# Fitting a nanobody to a Gp49 family protein

An arginine sits between acidic neighbours on a helix of a Gp49 family protein from Roseibium. Together with a nearby strand and loop, that helix forms the site for a 126-residue nanobody.

The target, possibly one domain of the protein: MRANEGEVDQMIEREIFHHYPGSTVVGCVLVTGFGYQAHGFSIAGDPDGFDLERGMEIARRNARCRLNGLEAYCRLKEKVEIR

The starting nanobody: QVQLVESGGGPVEAGGSLRLSCAASGRDLDDYDLAWFRQAPGKEREFLSVLYWSSDRTSIADSVKGRFTMSRDPAKITVYLQMNGLKPEDTAVYYCAAVAVVGGYYGQRPDAYDDWGQGTQVTVSS

A model of the two together, with the target as the first chain:
């Protein structure tokens, strides 16, 4: 069970994945309903360790962490009422 | 820095089974990969299996596929290696290893893992 999916998961409308041919790199783009797109990447350090599903999991988590950081920033800014 | 303690090793007859345990403590494992390795005398550490804690998915080395299975008990923060059909060639010290997957890098080589247990000896007699 995901603990506290939070408001960020509700913002995501689409997930896009791409494995870069000839590499162990997988990218993820999380497309939000308000026009922002967050990205994340994963890299297997050795070819034998490459696992597409794991790479997708890590890339998505990294993209999601980027959205979480932005959400936290926006909430703090609103509390301070920066002028 | 996760502290890892392996147990369950010992002597076993060829064809027998053992279940190794690795108890983890010190941190929340949500972003961790946990792996089993083994090292026979005079050999380098060999990757056996990895469990991705967050998704409870495992990957297992071809050399032991069909005989070894990795699993977890989230309530006890423990991972297991079930070893069936044991052969004398499986004689080795078995290690549990862990790494926080930060920055997007992962793998199956020993240098991908930061925390290691002390190891538990498995000896398979013919």
């Amino acid at each position: 069970m995901r603990a506290n999916e939070g408001e960020v998961d509700q913002m995501i409308e689409r997930e896009i994945f791409h494995h870069y041919p000839g590499s162990t790199v997988v990218g993820c783009v999380l497309v939000t309903g308000f026009g922002y797109q967050a990205h994340g990447f994963s890299i297997a350090g050795d070819p034998d360790g490459f696992d597409l599903e794991r790479g997708m999991e890590i890339a998505r988590r990294n993209a999601r962490c980027r959205l979480n950081g932005l959400e936290a920033y926006c909430r703090l800014k609103e509390k301070v009422e920066i002028r | 820095q996760v502290q890892l303690v392996e147990s369950g090793g010992g002597p076993v007859e060829a064809g027998g089974s053992l279940r190794l345990s690795c108890a983890a403590s010190g941190r929340d494992l949500d972003d961790y990969d946990l792996a089993w390795f083994r090292q026979a005398p005079g050999k380098e550490r060999e990757f056996l299996s990895v469990l991705y804690w967050s998704s409870d998915r495992t990957s297992i080395a071809d050399s032991v596929k069909g005989r070894f299975t990795m699993s977890r008990d989230p309530a006890k923060i423990t991972v297991y290696l079930q070893m069936n059909g044991l052969k004398p060639e499986d004689t080795a010290v078995y290690y549990c290893a862990a790494v926080a997957v930060v920055g997007g890098y992962y793998g199956q080589r020993p240098d991908a893992y930061d925390d290691w247990g002390q190891g538990t000896q498995v000896t398979v007699s013919s």

That arginine is the target's Arg54. Numbering is sequential along each chain, not by an antibody scheme, and every replacement is in the binder. All structures here are computer models, and their effects on binding are predicted, not measured.

## 1. What happens when CDR3 takes serine, proline and arginine?

V101S changes a contact with target Ile58, and G104P a backbone partner of target Ile43. Y106R replaces a ring lying against the target's Ile43, Ala44, Arg54, Gly55 and Ile58.

Predicted affinity is far lower, with no reliable binding arrangement. Proline lacks a backbone NH and arginine cannot mimic the ring, so either could be responsible.

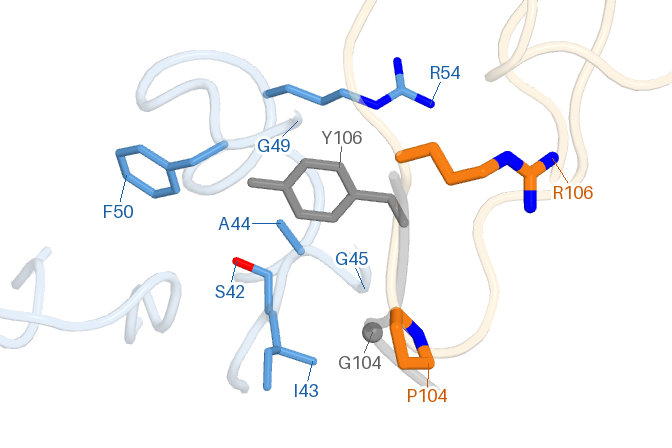
Y106R and G104P near target Ile43, Ala44 and Arg54, with old side chains gray, new ones orange and target residues blue. Each close-up shows one of several predicted models, with close polar atoms joined by dashes; a bond that most other predictions lack is treated as absent in the text.

## 2. How do two more arginines fare?

S59R changes a CDR2 residue with no stable partner. Q108R changes a CDR3 residue resting on target Gly49, its backbone bonded to target Asp46.

The pair is predicted to be beneficial and is carried forward. Arg108 keeps the old contacts, while Arg59 forms salt bridges with target Asp51 and Glu53, displacing binder Arg57 from the former. Those charge pairs plausibly explain the gain.

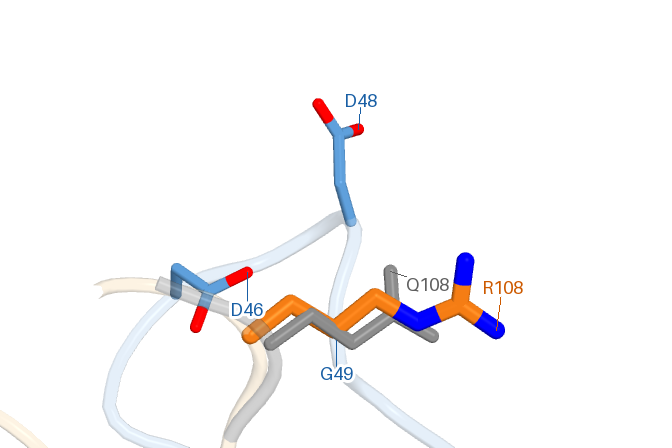
Q108R beside target Asp46, Asp48 and Gly49.

## 3. What does serine do in each of two loops?

Y52S removes a CDR2 ring that packs on target Arg54 and hydrogen-bonds to target Asp51. G104S adds a side chain beside target Ile43.

This comes out far behind in the prediction, and the complex is uncertain. Serine's short reach at 52 is a possible cause.

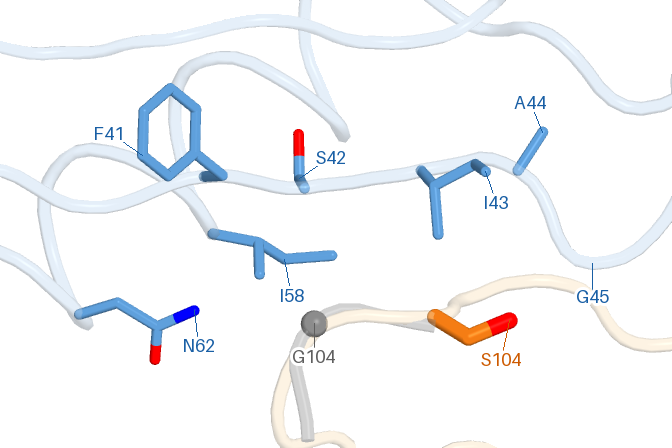
G104S near target Phe41, Ile43 and Asn62.

## 4. How do acids sit in CDR3?

V99G changes a residue without steady contacts, V102D one packed on target Arg61, and G104D the backbone partner of target Ile43.

The trio is predicted to improve binding and becomes the best design so far. Asp104 keeps the backbone bond, packs on target Phe41 and Ile43, and hydrogen-bonds to target Asn62. Asp102 only grazes that Arg61, and Gly99 stays out of contact, making 104 the likeliest contributor.

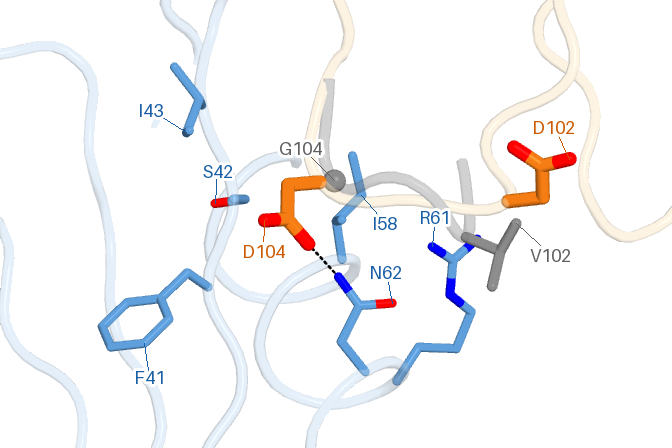
G104D and V102D near target Phe41, Ile43, Arg61 and Asn62.

## 5. What if the glycines are redistributed?

V101G strips the side chain from against target Ile58. G103Y changes a glycine whose backbone bonds to target Arg61 and Asn62, and G107D one that skims target Gly45 and Asp46.

The change is predicted to be strongly deleterious, leaving no trustworthy fit. CDR3 may need its glycines to bend into place.

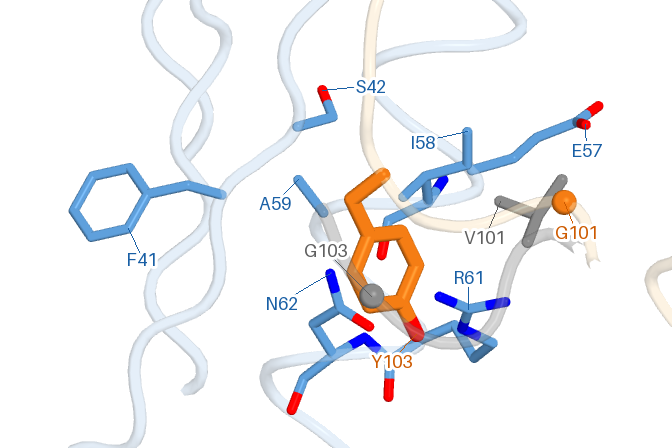
G103Y and V101G laid onto the earlier pose, near target Ile58, Arg61 and Asn62.

## 6. What follows from exchanging three arginines?

R57S and R59S remove salt bridges to target Glu53 and, for 59, target Asp51. R109F changes a residue packed on target Asp46.

Predicted affinity falls steeply, and no convincing complex forms. Those target acids probably miss their positive partners.

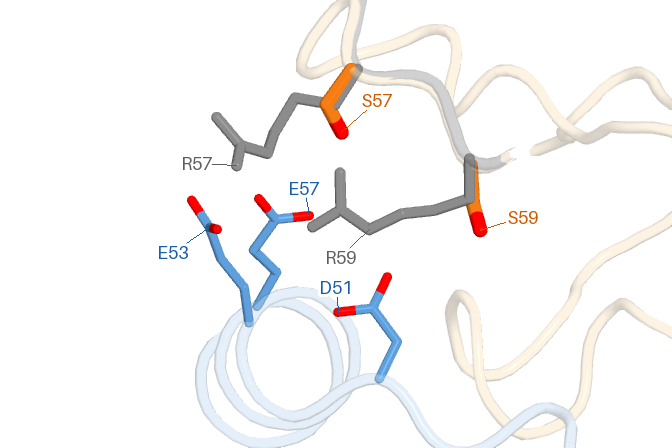
R57S and R59S laid onto the earlier pose, by target Asp51, Glu53 and Glu57.

## 7. What if charge shifts from CDR2 to CDR3?

D56G and A100K alter residues without steady partners. R59S removes the bridges to target Asp51 and Glu53, and D102V changes a glancing contact with target Arg61.

The set lands far behind in the prediction, its placement unresolved. Losing Arg59 is a suspect, although the starting design docks with serine there.

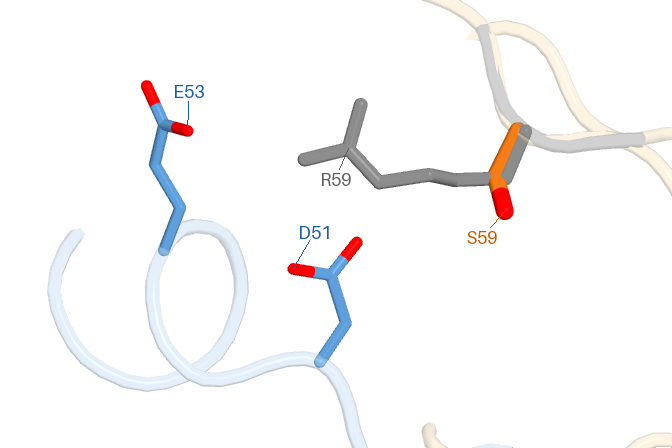
R59S laid onto the earlier pose, by target Asp51 and Glu53.

## 8. How does tryptophan suit CDR3?

D102W enlarges a residue brushing target Arg61. Y106W enlarges the ring between the target's strand and helix.

The pair is predicted to impair binding severely, and docking is unreliable. Tryptophan may be too bulky at 106, and it lacks the hydroxyl that probably bonds to target Asp51's backbone.

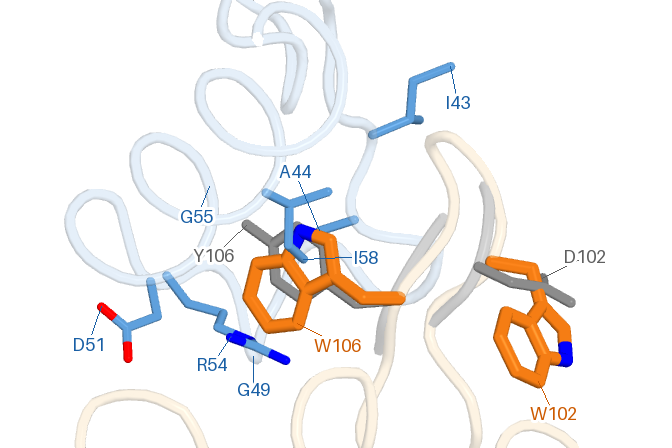
Y106W and D102W, with target Ile43, Asp51, Arg54 and Ile58.

## 9. What do proline and threonine do in place of charges?

D33P replaces CDR1's salt bridge partner for target Arg54. R59T shortens the partner of target Asp51 and Glu53.

Predicted affinity is much lower, with no settled orientation. Neither newcomer can form a salt bridge, which may be why.

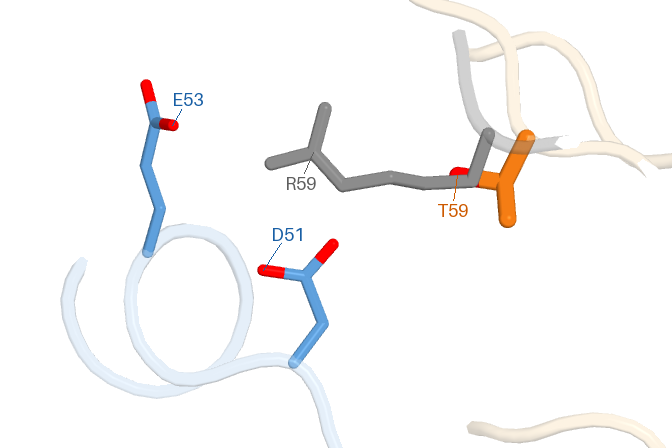
R59T near target Asp51 and Glu53.

## 10. What if charges change in all three loops?

D31E lengthens a salt bridge partner of target Arg61, and Y52D replaces the ring on target Asp51 and Arg54. G103R alters the backbone partner of target Arg61 and Asn62, and R109Q the contact with target Asp46.

This is predicted to be highly deleterious, and the model cannot place the binder reliably. Like charges may contribute: Asp52 would face target Asp51, and Arg103 target Arg61.

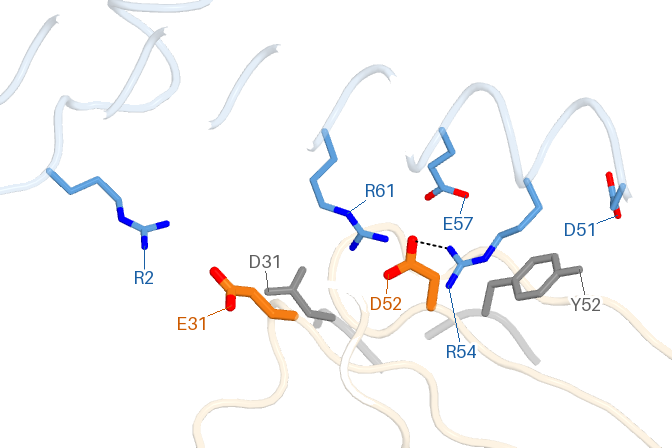
Y52D and D31E near target Asp51, Arg54 and Arg61.

## 11. How do different polar side chains compare?

D33E lengthens the partner of target Arg54, and S55E changes a faint contact with target Glu57. R57T removes a bridge to target Glu53, while R109K alters the contact with target Asp46.

The variant comes out far behind in the prediction. Glu33 and Lys109 keep their partners, but Thr57 has none, and binder Tyr52 loses target Asp51. Glu55 bridges to target Arg54 yet sits near target Glu57, so repulsion may play a part.

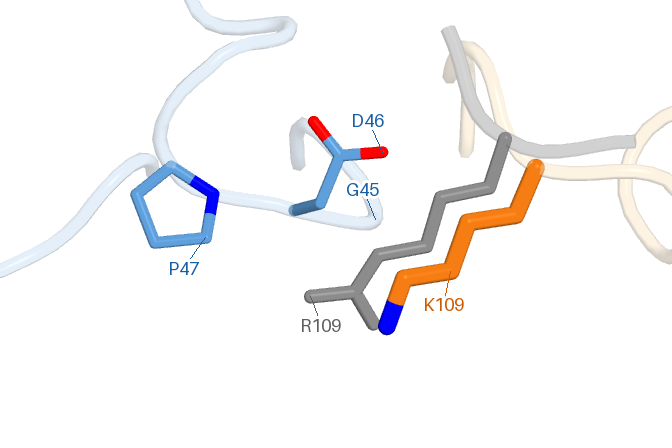
R109K beside target Gly45, Asp46 and Pro47.

## 12. What does trimming CDR2 do?

D56G removes a side chain with no steady partner, and R57S removes the bridge to target Glu53.

The pair is predicted to be neutral and is not kept. Neither new residue makes steady contact, but binder Ser54 now hydrogen-bonds to target Arg54 and Glu57, perhaps compensating. Arg57 therefore looks dispensable, at least alongside Gly56 and Arg59.

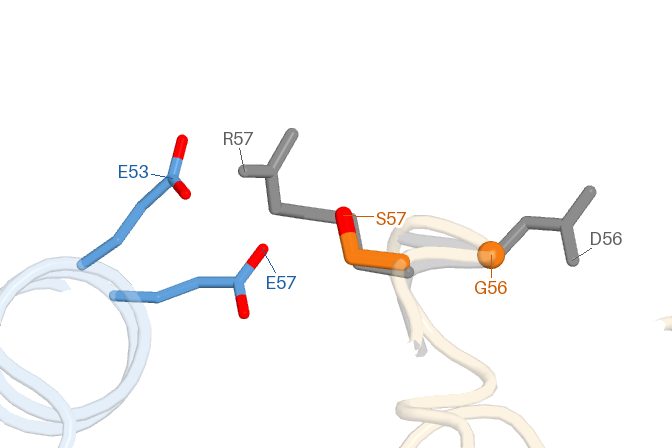
R57S and D56G near target Glu53 and Glu57.

## 13. What happens with fewer acids and a relocated ring?

D31N neutralizes the partner of target Arg61, and S54F enlarges a residue grazing target Arg54. D104L changes the contact with target Phe41, Ile43 and Asn62, while Y106T removes the ring between strand and helix.

Predicted affinity drops sharply, without a credible complex. Losing Tyr106's broad packing is a likely factor, though not isolated.

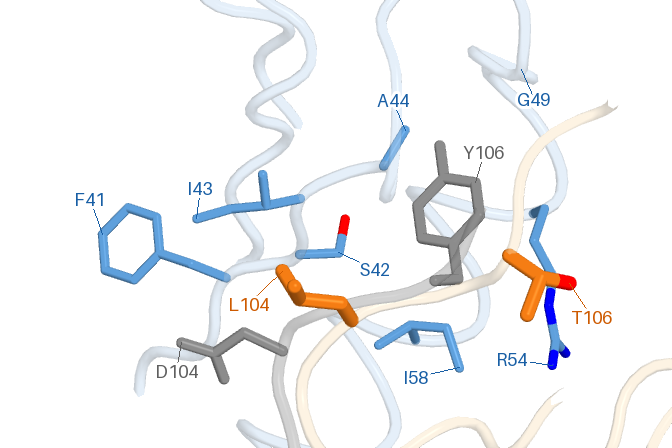
Y106T and D104L among target Phe41, Ile43, Arg54 and Ile58.

## 14. How do a longer acid and three outlying replacements fare?

D104E extends the residue touching target Phe41, Ile43 and Asn62. D56G, A100K and A112D change positions without steady contacts.

The set comes out ahead in the prediction, and all four are carried forward. Glu104 keeps the strand contacts but loses target Asn62, binder Ser54 bonds to target Arg54, and the other three replacements stay out of contact. These contacts do not clearly explain the gain.

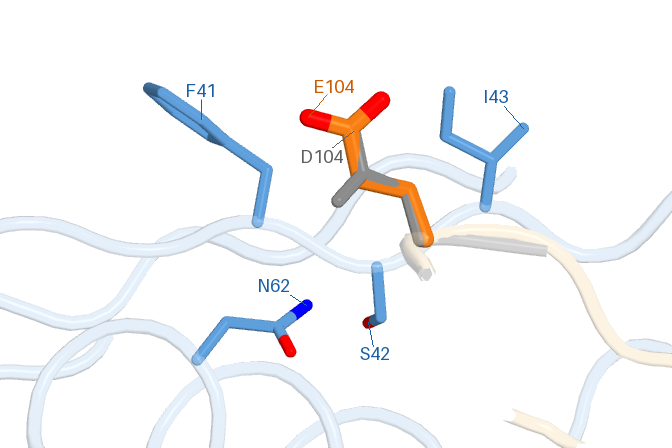
D104E near target Phe41, Ile43 and Asn62.

## 15. What do two reversions and an alanine do?

D102V restores valine at the edge of target Arg61, and E104D restores aspartate against target Phe41 and Ile43. R108A shortens the residue on target Gly49.

Predicted affinity is lower. Val102 only grazes its neighbour, and Asp104 regains target Asn62. Ala108 bonds to target Asp46 through its backbone but loses the packing on target Gly49, one possible cost.

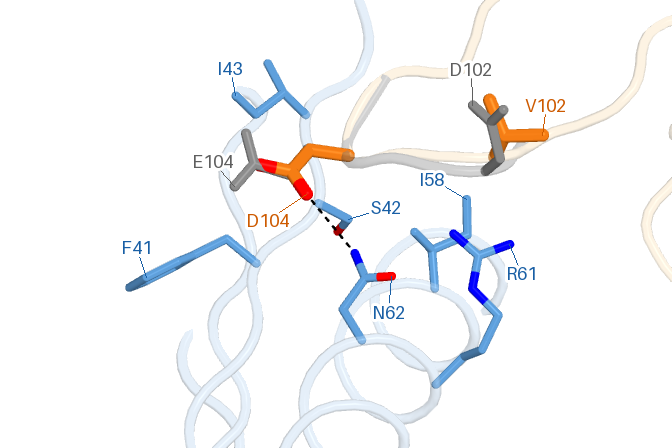
E104D and D102V near target Phe41, Ile43, Arg61 and Asn62.

## 16. How does CDR3 respond to proline and serine?

D102P constrains the backbone near target Arg61, and Y105S removes a ring packed on target Ile43.

The pair is predicted to impair binding greatly, with no dependable pose. Lost packing or a distorted loop could each explain it.

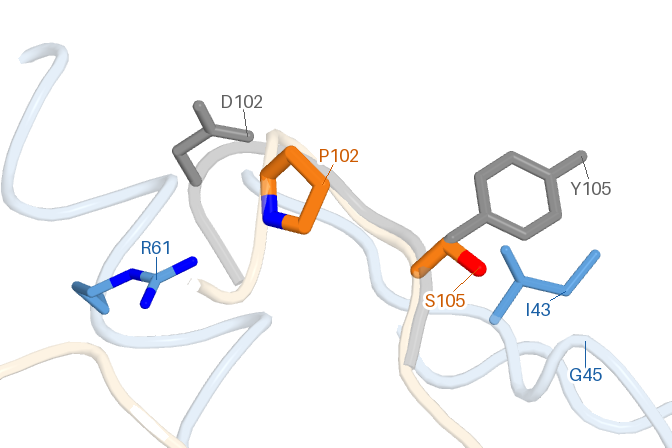
Y105S and D102P near target Ile43, Gly45 and Arg61.

## What does this target want?

The best design overall comes from step 14, carrying D56G, S59R, V99G, A100K, V102D, G104E, Q108R and A112D. It is predicted to bind far better than the start, with a moderately confident interface.

Its sequence: QVQLVESGGGPVEAGGSLRLSCAASGRDLDDYDLAWFRQAPGKEREFLSVLYWSSGRTRIADSVKGRFTMSRDPAKITVYLQMNGLKPEDTAVYYCAAGKVDGEYYGRRPDDYDDWGQGTQVTVSS

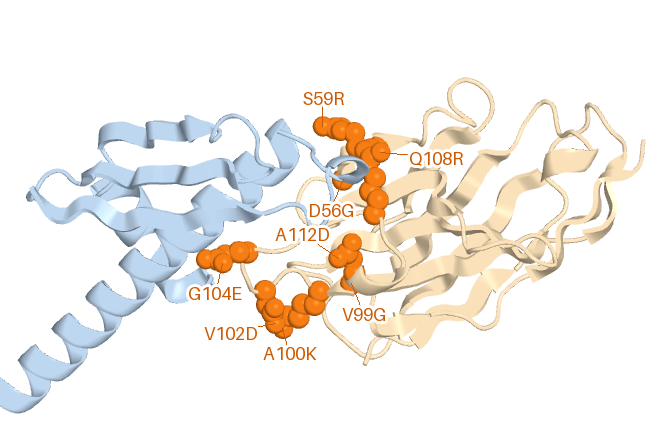
The final complex, target pale blue and binder pale orange, with side chains that differ from the start as orange spheres.

The predictions favor a CDR3 whose backbone bonds to target Ile43 and Gly45, with Tyr106 between strand and helix, Tyr105 on target Ile43 and Val101 on target Ile58. They favor glycine at binder position 103 and an acid at 104, against target Phe41 and Ile43.

Around that core, the favored designs pair opposite charges: binder Asp31 with target Arg61, Asp33 with target Arg54, Arg59 with target Asp51 and Glu53, and Arg109 with target Asp46. Binder Tyr52 covers target Asp51 and Arg54, and Arg108 rests on target Gly49.

The predictions disfavor replacing those tyrosines, removing Arg59, adding prolines to the contact loops, or placing acids beside the target's own. Because replacements always come in groups, each single-position preference remains an inference.